# Nanobody mutations at the interface with ribosomal protein uL23

The target was large ribosomal subunit protein uL23 from a Candidatus Woesearchaeota archaeon.

Target sequence: MNPYEILNFPKTTEKAIRIMDSENKLVFSVKRTAKKPEIKKAVETAFKVKVERVRTLITPQGEKKAYITLTKDTPAMDLASDLGIM

Starting nanobody, numbered sequentially along the chain: QVQLVESGGGLVQAGGSLRLSCAASGYEDDSVMLGWFRQAPGKEREGVAAMIVALGMLLYADSVKGRFTISRDKGKNTVYLQMDSLKPEDTATYYCAAKEIKPGGRVISHWGQGTQVTVSS

Computed backbone of the complex, before any changes:
């Protein structure tokens, strides 16, 4: 199953970085119609990680954001730093 | 083994354009981020543009959005950076990168030798 068209881009705001460090979460903008299982699969496939939990919300501007908790054996901060996306 | 060779750098006047090329091979599409990074004298290396191939996801630094475009010709194993509306602050050594993503989210970074871009005012 191909994960593109589920994840739009990672959120790299100061708040998102704090959440990444403190809660082991990645934050992504996702396709509005994306469902939690699809988001989990996309992240696990693309980054070769295990996802513990996905939470989503839609902002007042209509953006769907996903908060993706990785298992403890994969520090989210290290992944993002090593890829150079933070 | 991953191989990366950049080309296309040079001297250009502000407002001009350049296209950087990177012959990039030896990786798997489903486990790689391809990108361009740059380093100006006295500064840390910074990300400019990247492609997470498995996701079809393109990323740009805020300072280059709308001016730079990353693209890929899979048939030629070549990654491009089209740089338009160049500014003196874009002057740097530009590096092609391939970052392999291994099980457990482990990243192995490969770097080209770099190509110089100099933008005169």
């Amino acid at each position: 199953m191909n994960p593109y068209e589920i994840l739009n881009f990672p959120k790299t705001t100061e708040k998102a970085i704090r959440i990444m460090d403190s809660e082991n979460k990645l934050v992504f903008s996702v396709k509005r119609t994306a469902k939690k299982p699809e988001i989990k699969k996309a992240v696990e496939t693309a980054f070769k990680v295990k996802v513990e939990r996905v939470r989503t919300l839609i902002t007042p501007q209509g953006e769907k954001k996903a908060y993706i908790t990785l298992t403890k054996d994969t520090p989210a901060m290290d992944l993002a730093s090593d890829l150079g996306i933070m | 083994q991953v191989q990366l060779v950049e080309s296309g750098g040079g001297l250009v006047q502000a407002g001009g354009s350049l296209r950087l090329s990177c012959a990039a091979s030896g990786y798997e599409d489903d486990s790689v981020m391809l990108g361009w990074f740059r380093q100006a004298p006295g500064k840390e290396r910074e990300g400019v543009a990247a492609m997470i191939v498995a996701l079809g996801m393109l990323l740009y630094a805020d300072s280059v959005k709308g001016r730079f475009t990353i693209s890929r010709d899979k048939g030629k194993n070549t990654v491009y950076l089209q740089m338009d509306s160049l500014k003196p602050e874009d002057t740097a050594t530009y590096y092609c990168a391939a970052k392999e993503i291994k099980p457990g989210g482990r990243v192995i970074s490969h770097w080209g030798q770099g190509t110089q871009v100099t933008v005169s005012s």

All structures and binding changes here were computed, not measured, and reflect how a prediction model rated each variant's interface.

## Leu55Arg and Met57Tyr

Leu55Arg with Met57Tyr, both in CDR2, was predicted to destabilize the complex relative to the starting nanobody, which remained the reference. Leu55 had rested against the target's Pro3, Leu7, Ala46 and Phe47, and Met57 against its Leu7, Asn8, Phe9 and Phe28. In the mutant the nanobody shifted, leaving the arginine on target Thr45 and the tyrosine on target Ala42 and Ala46. The largely nonpolar patch they vacated probably suited the original aliphatic side chains better than a charge or a rigid ring.

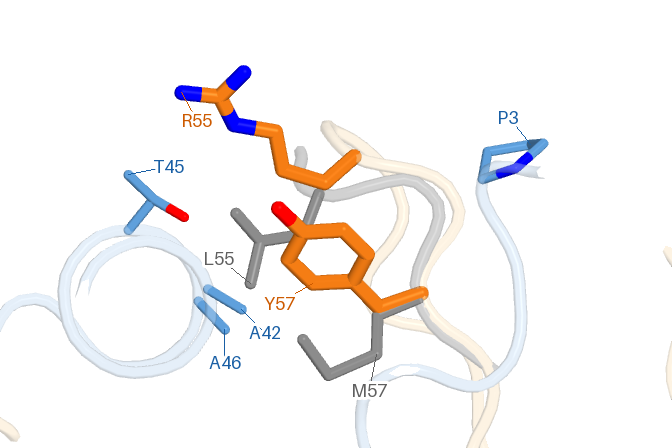
Leu55Arg and Met57Tyr (old side chains gray, new orange) near target Pro3, Ala42, Thr45 and Ala46 (blue), with the old binder laid onto the new pose. These views use one predicted model apiece and draw its polar contacts as dashes; some don't hold up in repeat predictions, and the text doesn't count them.

## Gly105Phe and Val107Lys

The modelled interface deteriorated sharply with the CDR3 mutations Gly105Phe and Val107Lys. In the reference, Gly105 made a backbone-to-backbone hydrogen bond with target Lys48, and Val107 lay against Asp82 and Leu83 on a target helix. The mutant could not be placed reliably, so its contacts were unknown. A ring may have crowded the close backbone approach, or lysine may have covered target Leu83 poorly.

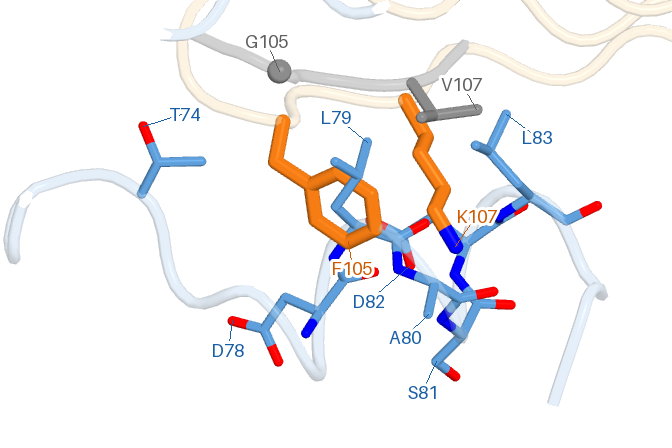
Gly105Phe and Val107Lys laid onto the earlier pose, near target Thr74, Leu79, Asp82 and Leu83.

## Ala54Tyr and Leu55Tyr

Introducing Ala54Tyr and Leu55Tyr into CDR2 was predicted to destabilize the complex. Ala54 had only grazed target Pro3 and Tyr4, and its replacement found no lasting partner. Tyr55 met target Thr45 and Ala46 but gave up leucine's contacts with Pro3, Leu7 and Phe47. The nanobody moved and its Met57 lost target Phe9, suggesting that the loop could not seat these rings in its original position.

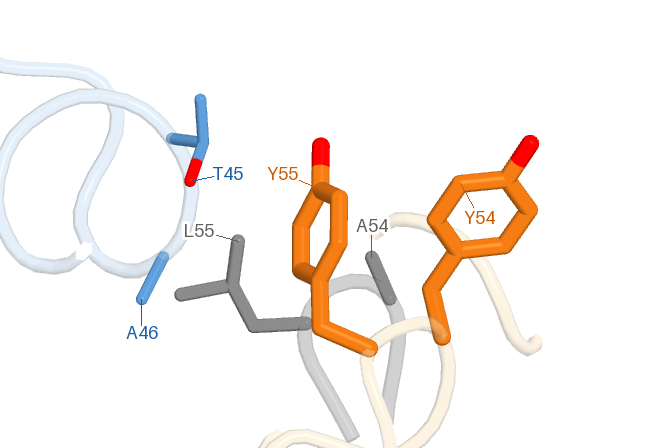
Ala54Tyr and Leu55Tyr beside target Thr45 and Ala46, with the old binder laid onto the new pose.

## Leu59Val and Pro103Ala

With Leu59Val in CDR2 and Pro103Ala in CDR3, the modelled interface improved, and this mutant became the reference. Valine kept leucine's contacts with target Pro10 and Ile85, while the nanobody's Met33 and Ala50 now reached Ile85 too. Position 103 stayed at the fringe of target Lys48. The shorter valine may have let its neighbours close around Ile85, although removing proline could also have relaxed CDR3; the two were not tested apart.

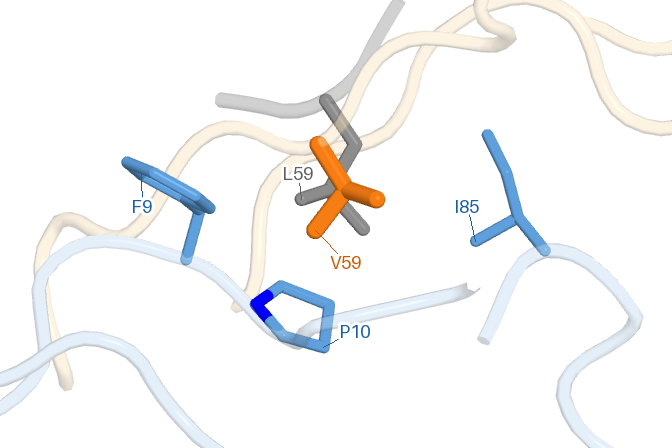
Leu59Val with target Phe9, Pro10 and Ile85.

## Met33Tyr and Lys102Glu

Met33Tyr in CDR1, paired with Lys102Glu in CDR3, was predicted to destabilize the complex strongly. Tyrosine retained methionine's contacts with target Leu83 and Ile85 and added a hydrogen bond to the Leu83 backbone, while position 102 remained marginal. Nanobody Lys99 and Ile101 gained contacts, but Ala50 lost target Ile85 and Leu55 lost target Ala42. This mixed exchange did not explain so large a decline.

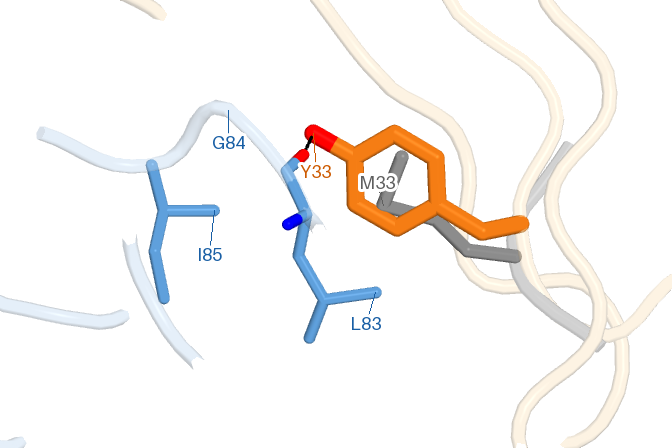
Met33Tyr against target Leu83, Gly84 and Ile85.

## Ile101Leu and Gly104Asp

Combining Ile101Leu and Gly104Asp in CDR3 made the modelled interface deteriorate severely. Ile101 had bridged target Phe47, Lys48 and Leu83, and the backbone of Gly104 had hydrogen-bonded to that of Lys48. No dependable binding arrangement emerged for the mutant. Although aspartate might seem a natural partner for lysine, the existing bond ran through the main chain and may have depended on loop shape. Leucine's different branching could equally have spoiled the fit.

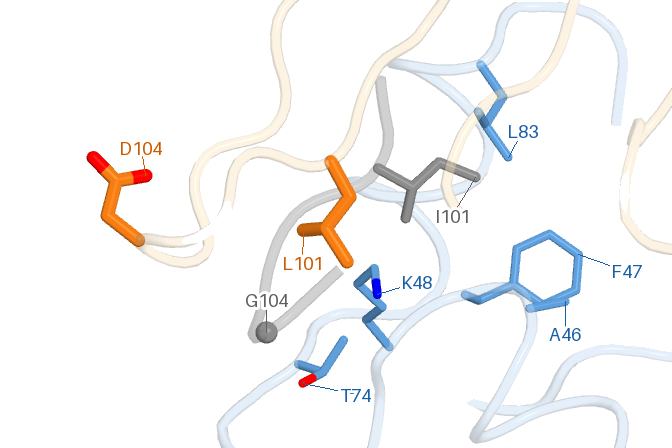
Ile101Leu and Gly104Asp laid onto the earlier pose, near target Phe47, Lys48, Thr74 and Leu83.

## Ala54Trp and Leu55Phe

The mutant carrying Ala54Trp and Leu55Phe was predicted to destabilize the complex greatly. Despite its size, Trp54 only brushed target Thr45. Phe55 lay against target Pro3, Tyr4, Thr45 and Ala46, but no longer reached Leu7, Ala42 or Phe47. Hydrophobicity alone was apparently insufficient here, since the flat ring did not reproduce the contacts of a branched leucine.

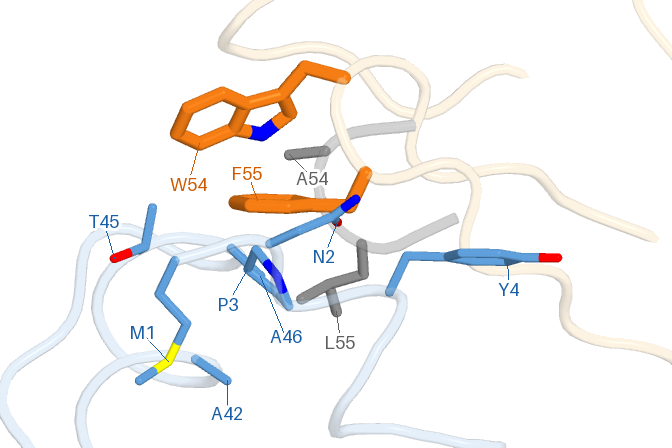
Ala54Trp and Leu55Phe with target Pro3, Tyr4, Ala42, Thr45 and Ala46.

## Ala50Tyr and Leu58Tyr

Ala50Tyr and Leu58Tyr, both in CDR2, left the modelled interface essentially unchanged and were not carried forward. Tyr50 touched target Ile85 as alanine had, but nanobody Met33 and Val59 lost that residue, and Val59 picked up target Phe9. Tyr58 hardly reached target Asn8. The added bulk seemed to redistribute the packing around Ile85 without strengthening it.

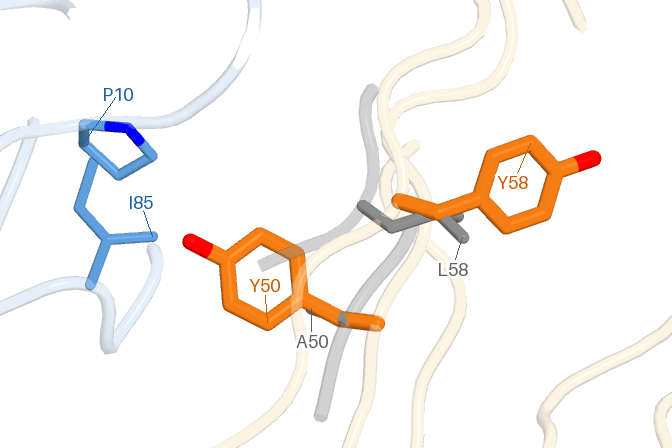
Ala50Tyr and Leu58Tyr near target Pro10 and Ile85.

## Ala54Leu and Lys102Tyr

Together, Ala54Leu and Lys102Tyr were predicted to stabilize the complex, and both entered the reference. Where alanine had scarcely reached the target, Leu54 settled against its Tyr4, Thr45 and Ala46 and made a backbone hydrogen bond to its Asn2. Neighbouring Leu55 kept its contacts and added target Tyr4. Tyr102, like lysine before it, only skirted target Phe47 and Lys48. Wider nonpolar packing by CDR2 was a plausible explanation, though this pair did not isolate it.

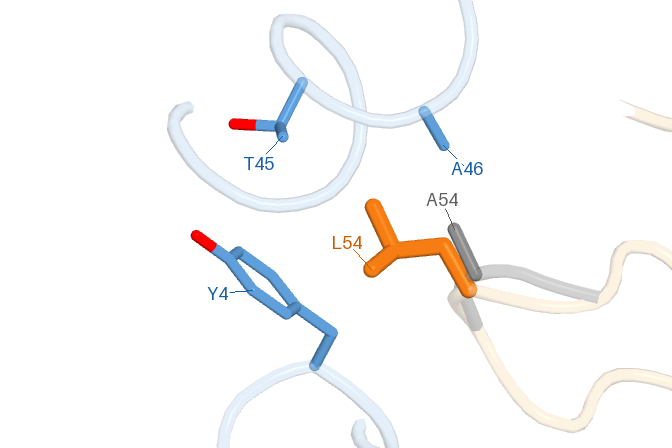
Ala54Leu against target Tyr4, Thr45 and Ala46.

## Ile52His and Gly56Arg

The modelled interface deteriorated when CDR2 received Ile52His and Gly56Arg. Histidine traded isoleucine's contact with target Phe47 for packing on Ala46 and a hydrogen bond to its backbone. Arg56 reached target Tyr4 and formed a salt bridge with Glu5, which glycine had barely approached, while nanobody Ile101 stopped packing against target Lys48. The new polar bonds may not have repaid the loss of a nonpolar partner for Phe47.

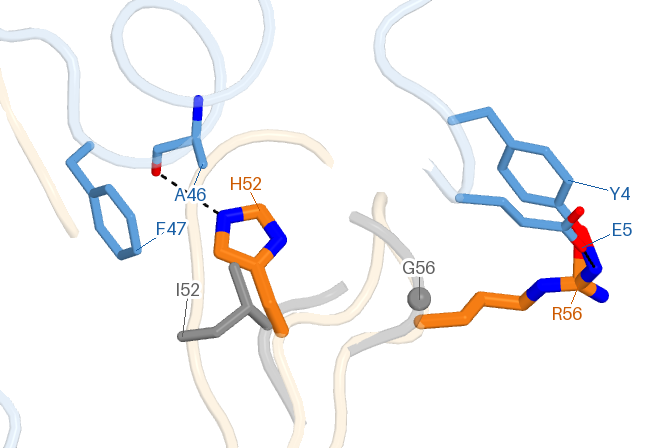
Ile52His and Gly56Arg with target Tyr4, Glu5, Ala46 and Phe47.

## Leu55Tyr and Leu58Ile

A large destabilization of the complex was predicted for Leu55Tyr with Leu58Ile. Tyr55 lay along the target's N-terminal Asn2, Pro3 and Tyr4, abandoning Leu7, Ala42, Ala46 and Phe47. Nanobody Leu54 also lost target Tyr4 and Thr45, and position 58 went from marginal contact to nothing steady. As with the earlier aromatics at position 55, the ring appeared unable to occupy leucine's site.

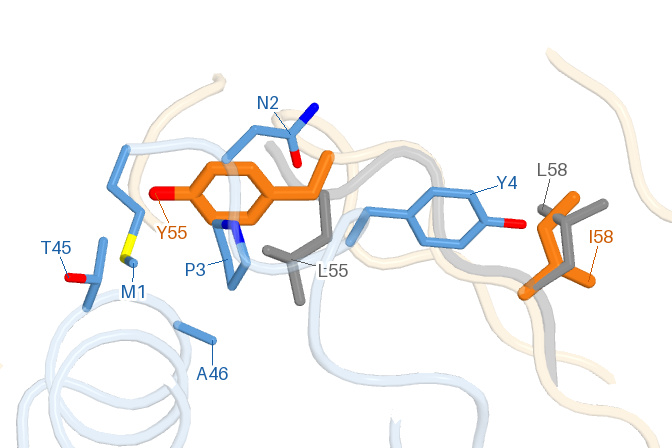
Leu55Tyr and Leu58Ile near target Asn2, Pro3, Tyr4, Thr45 and Ala46, with the old binder laid onto the new pose.

## Ala50Met and Tyr102Val

Predicted stability stayed about level with Ala50Met and Tyr102Val, so the reference was kept. Met50 extended alanine's contact from target Ile85 to Gly84, but nanobody Met33 lost Ile85, as it had with Tyr50. Val102 remained peripheral, and Gly104 gained a backbone hydrogen bond to target Thr74. A larger residue at position 50 again seemed to compete with a neighbour for the same surface.

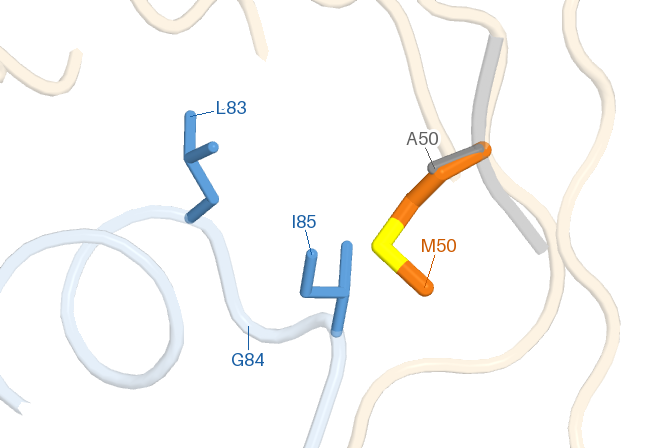
Ala50Met beside target Leu83, Gly84 and Ile85.

## Leu54Arg and Gly104Ala

Leu54Arg plus Gly104Ala caused the modelled interface to deteriorate markedly. Of leucine's target partners, Arg54 kept only Thr45. The nanobody shifted, and its Leu55 lost target Tyr4 and Leu7. Ala104 preserved the backbone bond to target Lys48 and added one to Thr74. The losses thus centred on CDR2, where a charge may have disrupted nonpolar packing, although a cost from replacing glycine could not be excluded.

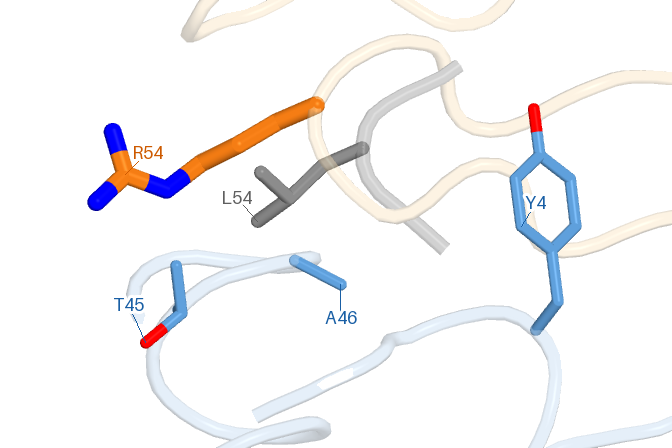
Leu54Arg with target Tyr4, Thr45 and Ala46.

## Asp30Met and Leu55Phe

Asp30Met in CDR1 and Leu55Phe in CDR2 were predicted to destabilize the complex severely. Asp30 had only grazed target Thr45 and Lys48, whereas Leu55 had nestled among target Tyr4, Leu7, Ala42, Ala46 and Phe47. The mutant's placement was too uncertain to assign contacts. Earlier results made phenylalanine the likelier cause, but the methionine was never tested alone.

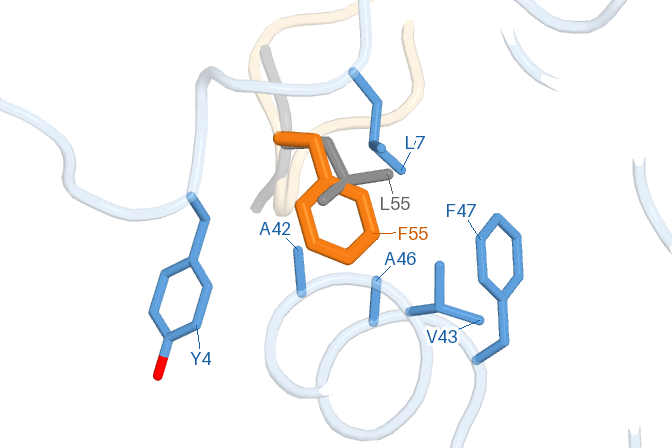
Leu55Phe laid onto the earlier pose, among target Tyr4, Leu7, Ala42, Val43, Ala46 and Phe47.

## Ser31Lys and Tyr102Ile

With Ser31Lys in CDR1 and Tyr102Ile in CDR3, the modelled interface deteriorated greatly. Neither position made more than glancing contact before or after. Elsewhere, Leu55 lost target Tyr4 and Ala42 and Met33 lost target Ile85, although Gly104 gained a bond to target Thr74. Repulsion between the new lysine and target Lys48 was possible, but the direct contacts offered little explanation.

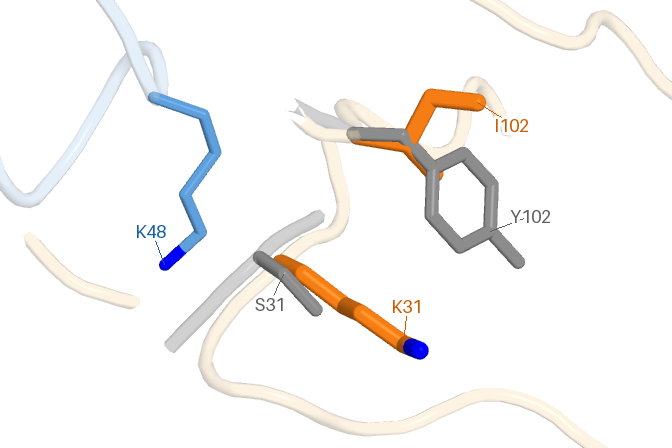
Ser31Lys and Tyr102Ile near target Lys48.

## Leu54Phe and Lys99Trp

Pairing Leu54Phe with the CDR3 mutation Lys99Trp was predicted to destabilize the complex heavily. Lys99 had hydrogen-bonded to the backbone of target Asp82 while lying against Leu83, and Leu54 had covered target Tyr4, Thr45 and Ala46. The model found no convincing orientation for the mutant. Tryptophan probably could not mimic lysine's slender chain and charged tip, and phenylalanine may also have crowded CDR2.

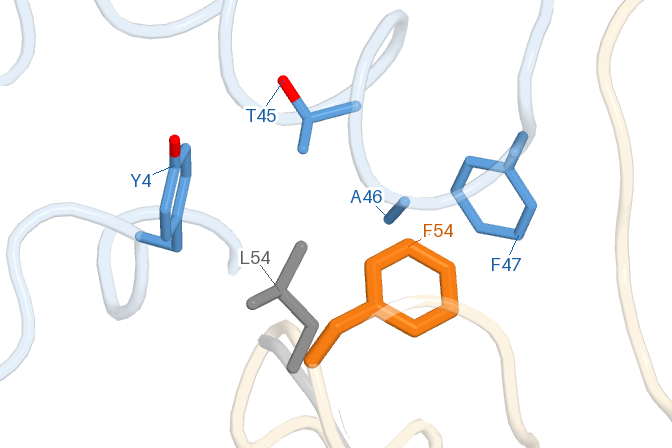
Leu54Phe laid onto the earlier pose, near target Tyr4, Thr45, Ala46 and Phe47.

## Ser31Asp and Met33Phe

The CDR1 mutations Ser31Asp and Met33Phe brought a steep deterioration of the modelled interface. The contacts did not account for it: Asp31 gained a salt bridge with target Lys48, Phe33 kept methionine's target partners Leu83 and Ile85, and Leu55 merely lost target Ala42. Both aromatics tried at position 33 accompanied large declines, so methionine's flexibility may have mattered. Stripping water from the aspartate could also have carried a cost.

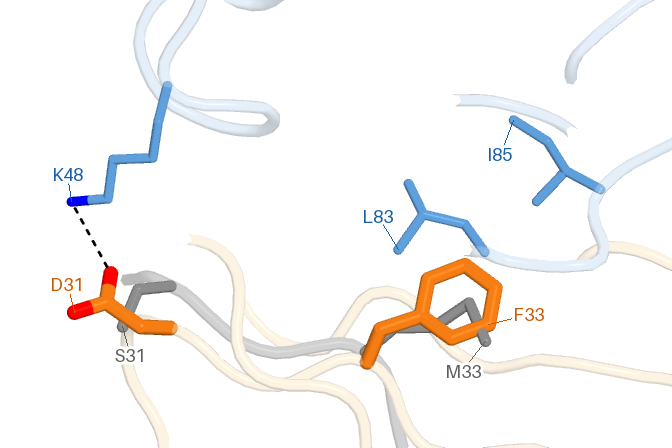
Ser31Asp and Met33Phe with target Lys48, Leu83 and Ile85.

## Gly56Lys and Tyr102Lys

Gly56Lys and Tyr102Lys, the latter restoring the starting residue, were predicted to stabilize the complex and gave the new reference. Lys56 lay against target Glu5 without a defined salt bridge, while Lys102 stayed peripheral. Nanobody Ser31 took over from Ile101 in packing against target Lys48, and Gly104 gained a backbone bond to target Thr74. A long, positive side chain plausibly suited the acidic Glu5. Arginine had reached it too, but any benefit may have been masked by Ile52His.

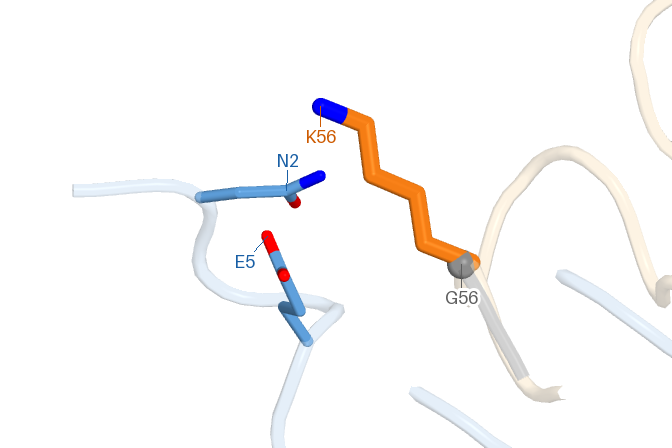
Gly56Lys beside target Asn2 and Glu5.

## Ser31Gln and Lys99Leu

The modelled interface deteriorated drastically with Ser31Gln and Lys99Leu. In the reference, Ser31 hydrogen-bonded to the backbone of target Thr45 and Ala46, and Lys99 to that of target Asp82. No trustworthy structure of the mutant complex was obtained. Leucine's side chain could not donate lysine's hydrogen bond, and glutamine may have been too long for serine's place.

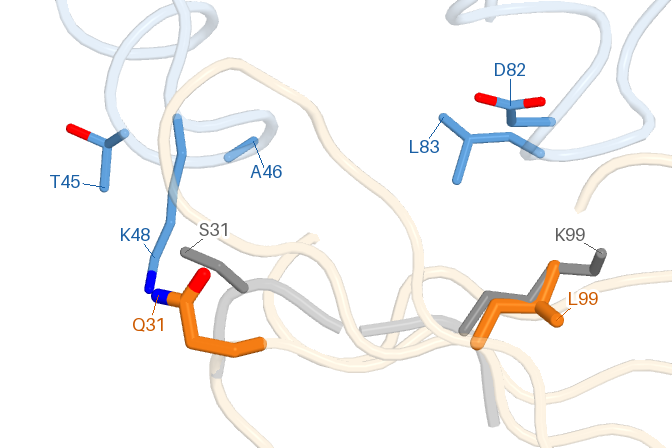
Ser31Gln and Lys99Leu with target Thr45, Ala46, Lys48, Asp82 and Leu83.

## Ala54Leu, Gly56Lys, Leu59Val and Pro103Ala

The best design overall carried Ala54Leu, Gly56Lys, Leu59Val and Pro103Ala. Its interface was modelled with confidence and was greatly improved over that of the starting nanobody.

Final sequence: QVQLVESGGGLVQAGGSLRLSCAASGYEDDSVMLGWFRQAPGKEREGVAAMIVLLKMLVYADSVKGRFTISRDKGKNTVYLQMDSLKPEDTATYYCAAKEIKAGGRVISHWGQGTQVTVSS

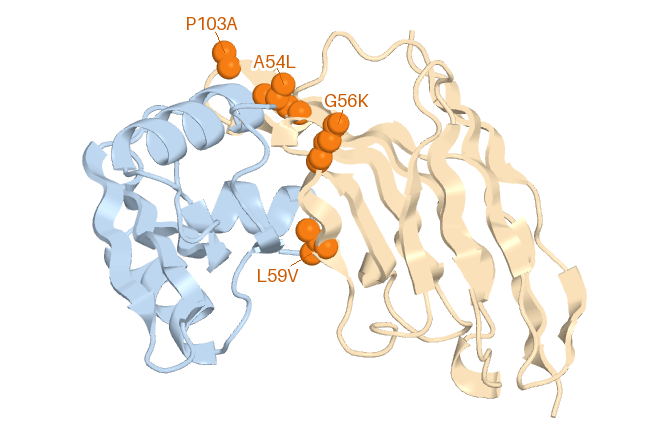
The whole final complex, with the target pale blue, the binder pale orange and side chains that differ from the start as orange spheres.

## What the target favored in a binder

Because mutations came in pairs, preferences at single positions remained inferences. In CDR2, the predictions favored aliphatic side chains. Leu55 sat among target Tyr4, Leu7, Ala42, Ala46 and Phe47, with Leu54 extending that patch and Ile52 also covering Phe47. Met57 spanned the target from Leu7 to Pro10 and reached Phe28, and a compact Val59 met target Pro10 and Ile85. At the edge, Lys56 suited target Glu5.

Around target Leu83, the predictions favored keeping a flexible Met33, branched Ile101 and Val107, and Lys99 bonded to the backbone of target Asp82. Near target Lys48 they favored small residues: Gly104 and Gly105 for main-chain hydrogen bonds, and Ser31 to reach the backbone of target Thr45 and Ala46.

The changes to avoid were aromatics at nanobody positions 33, 54 and 55, arginine at 54 or 55, and replacement of Ser31, Lys99, Gly104 or Gly105. Extra bulk at position 50 brought no evident gain. New salt bridges or hydrogen bonds did not rescue predicted binding in mutants that disturbed the nonpolar packing of CDR2.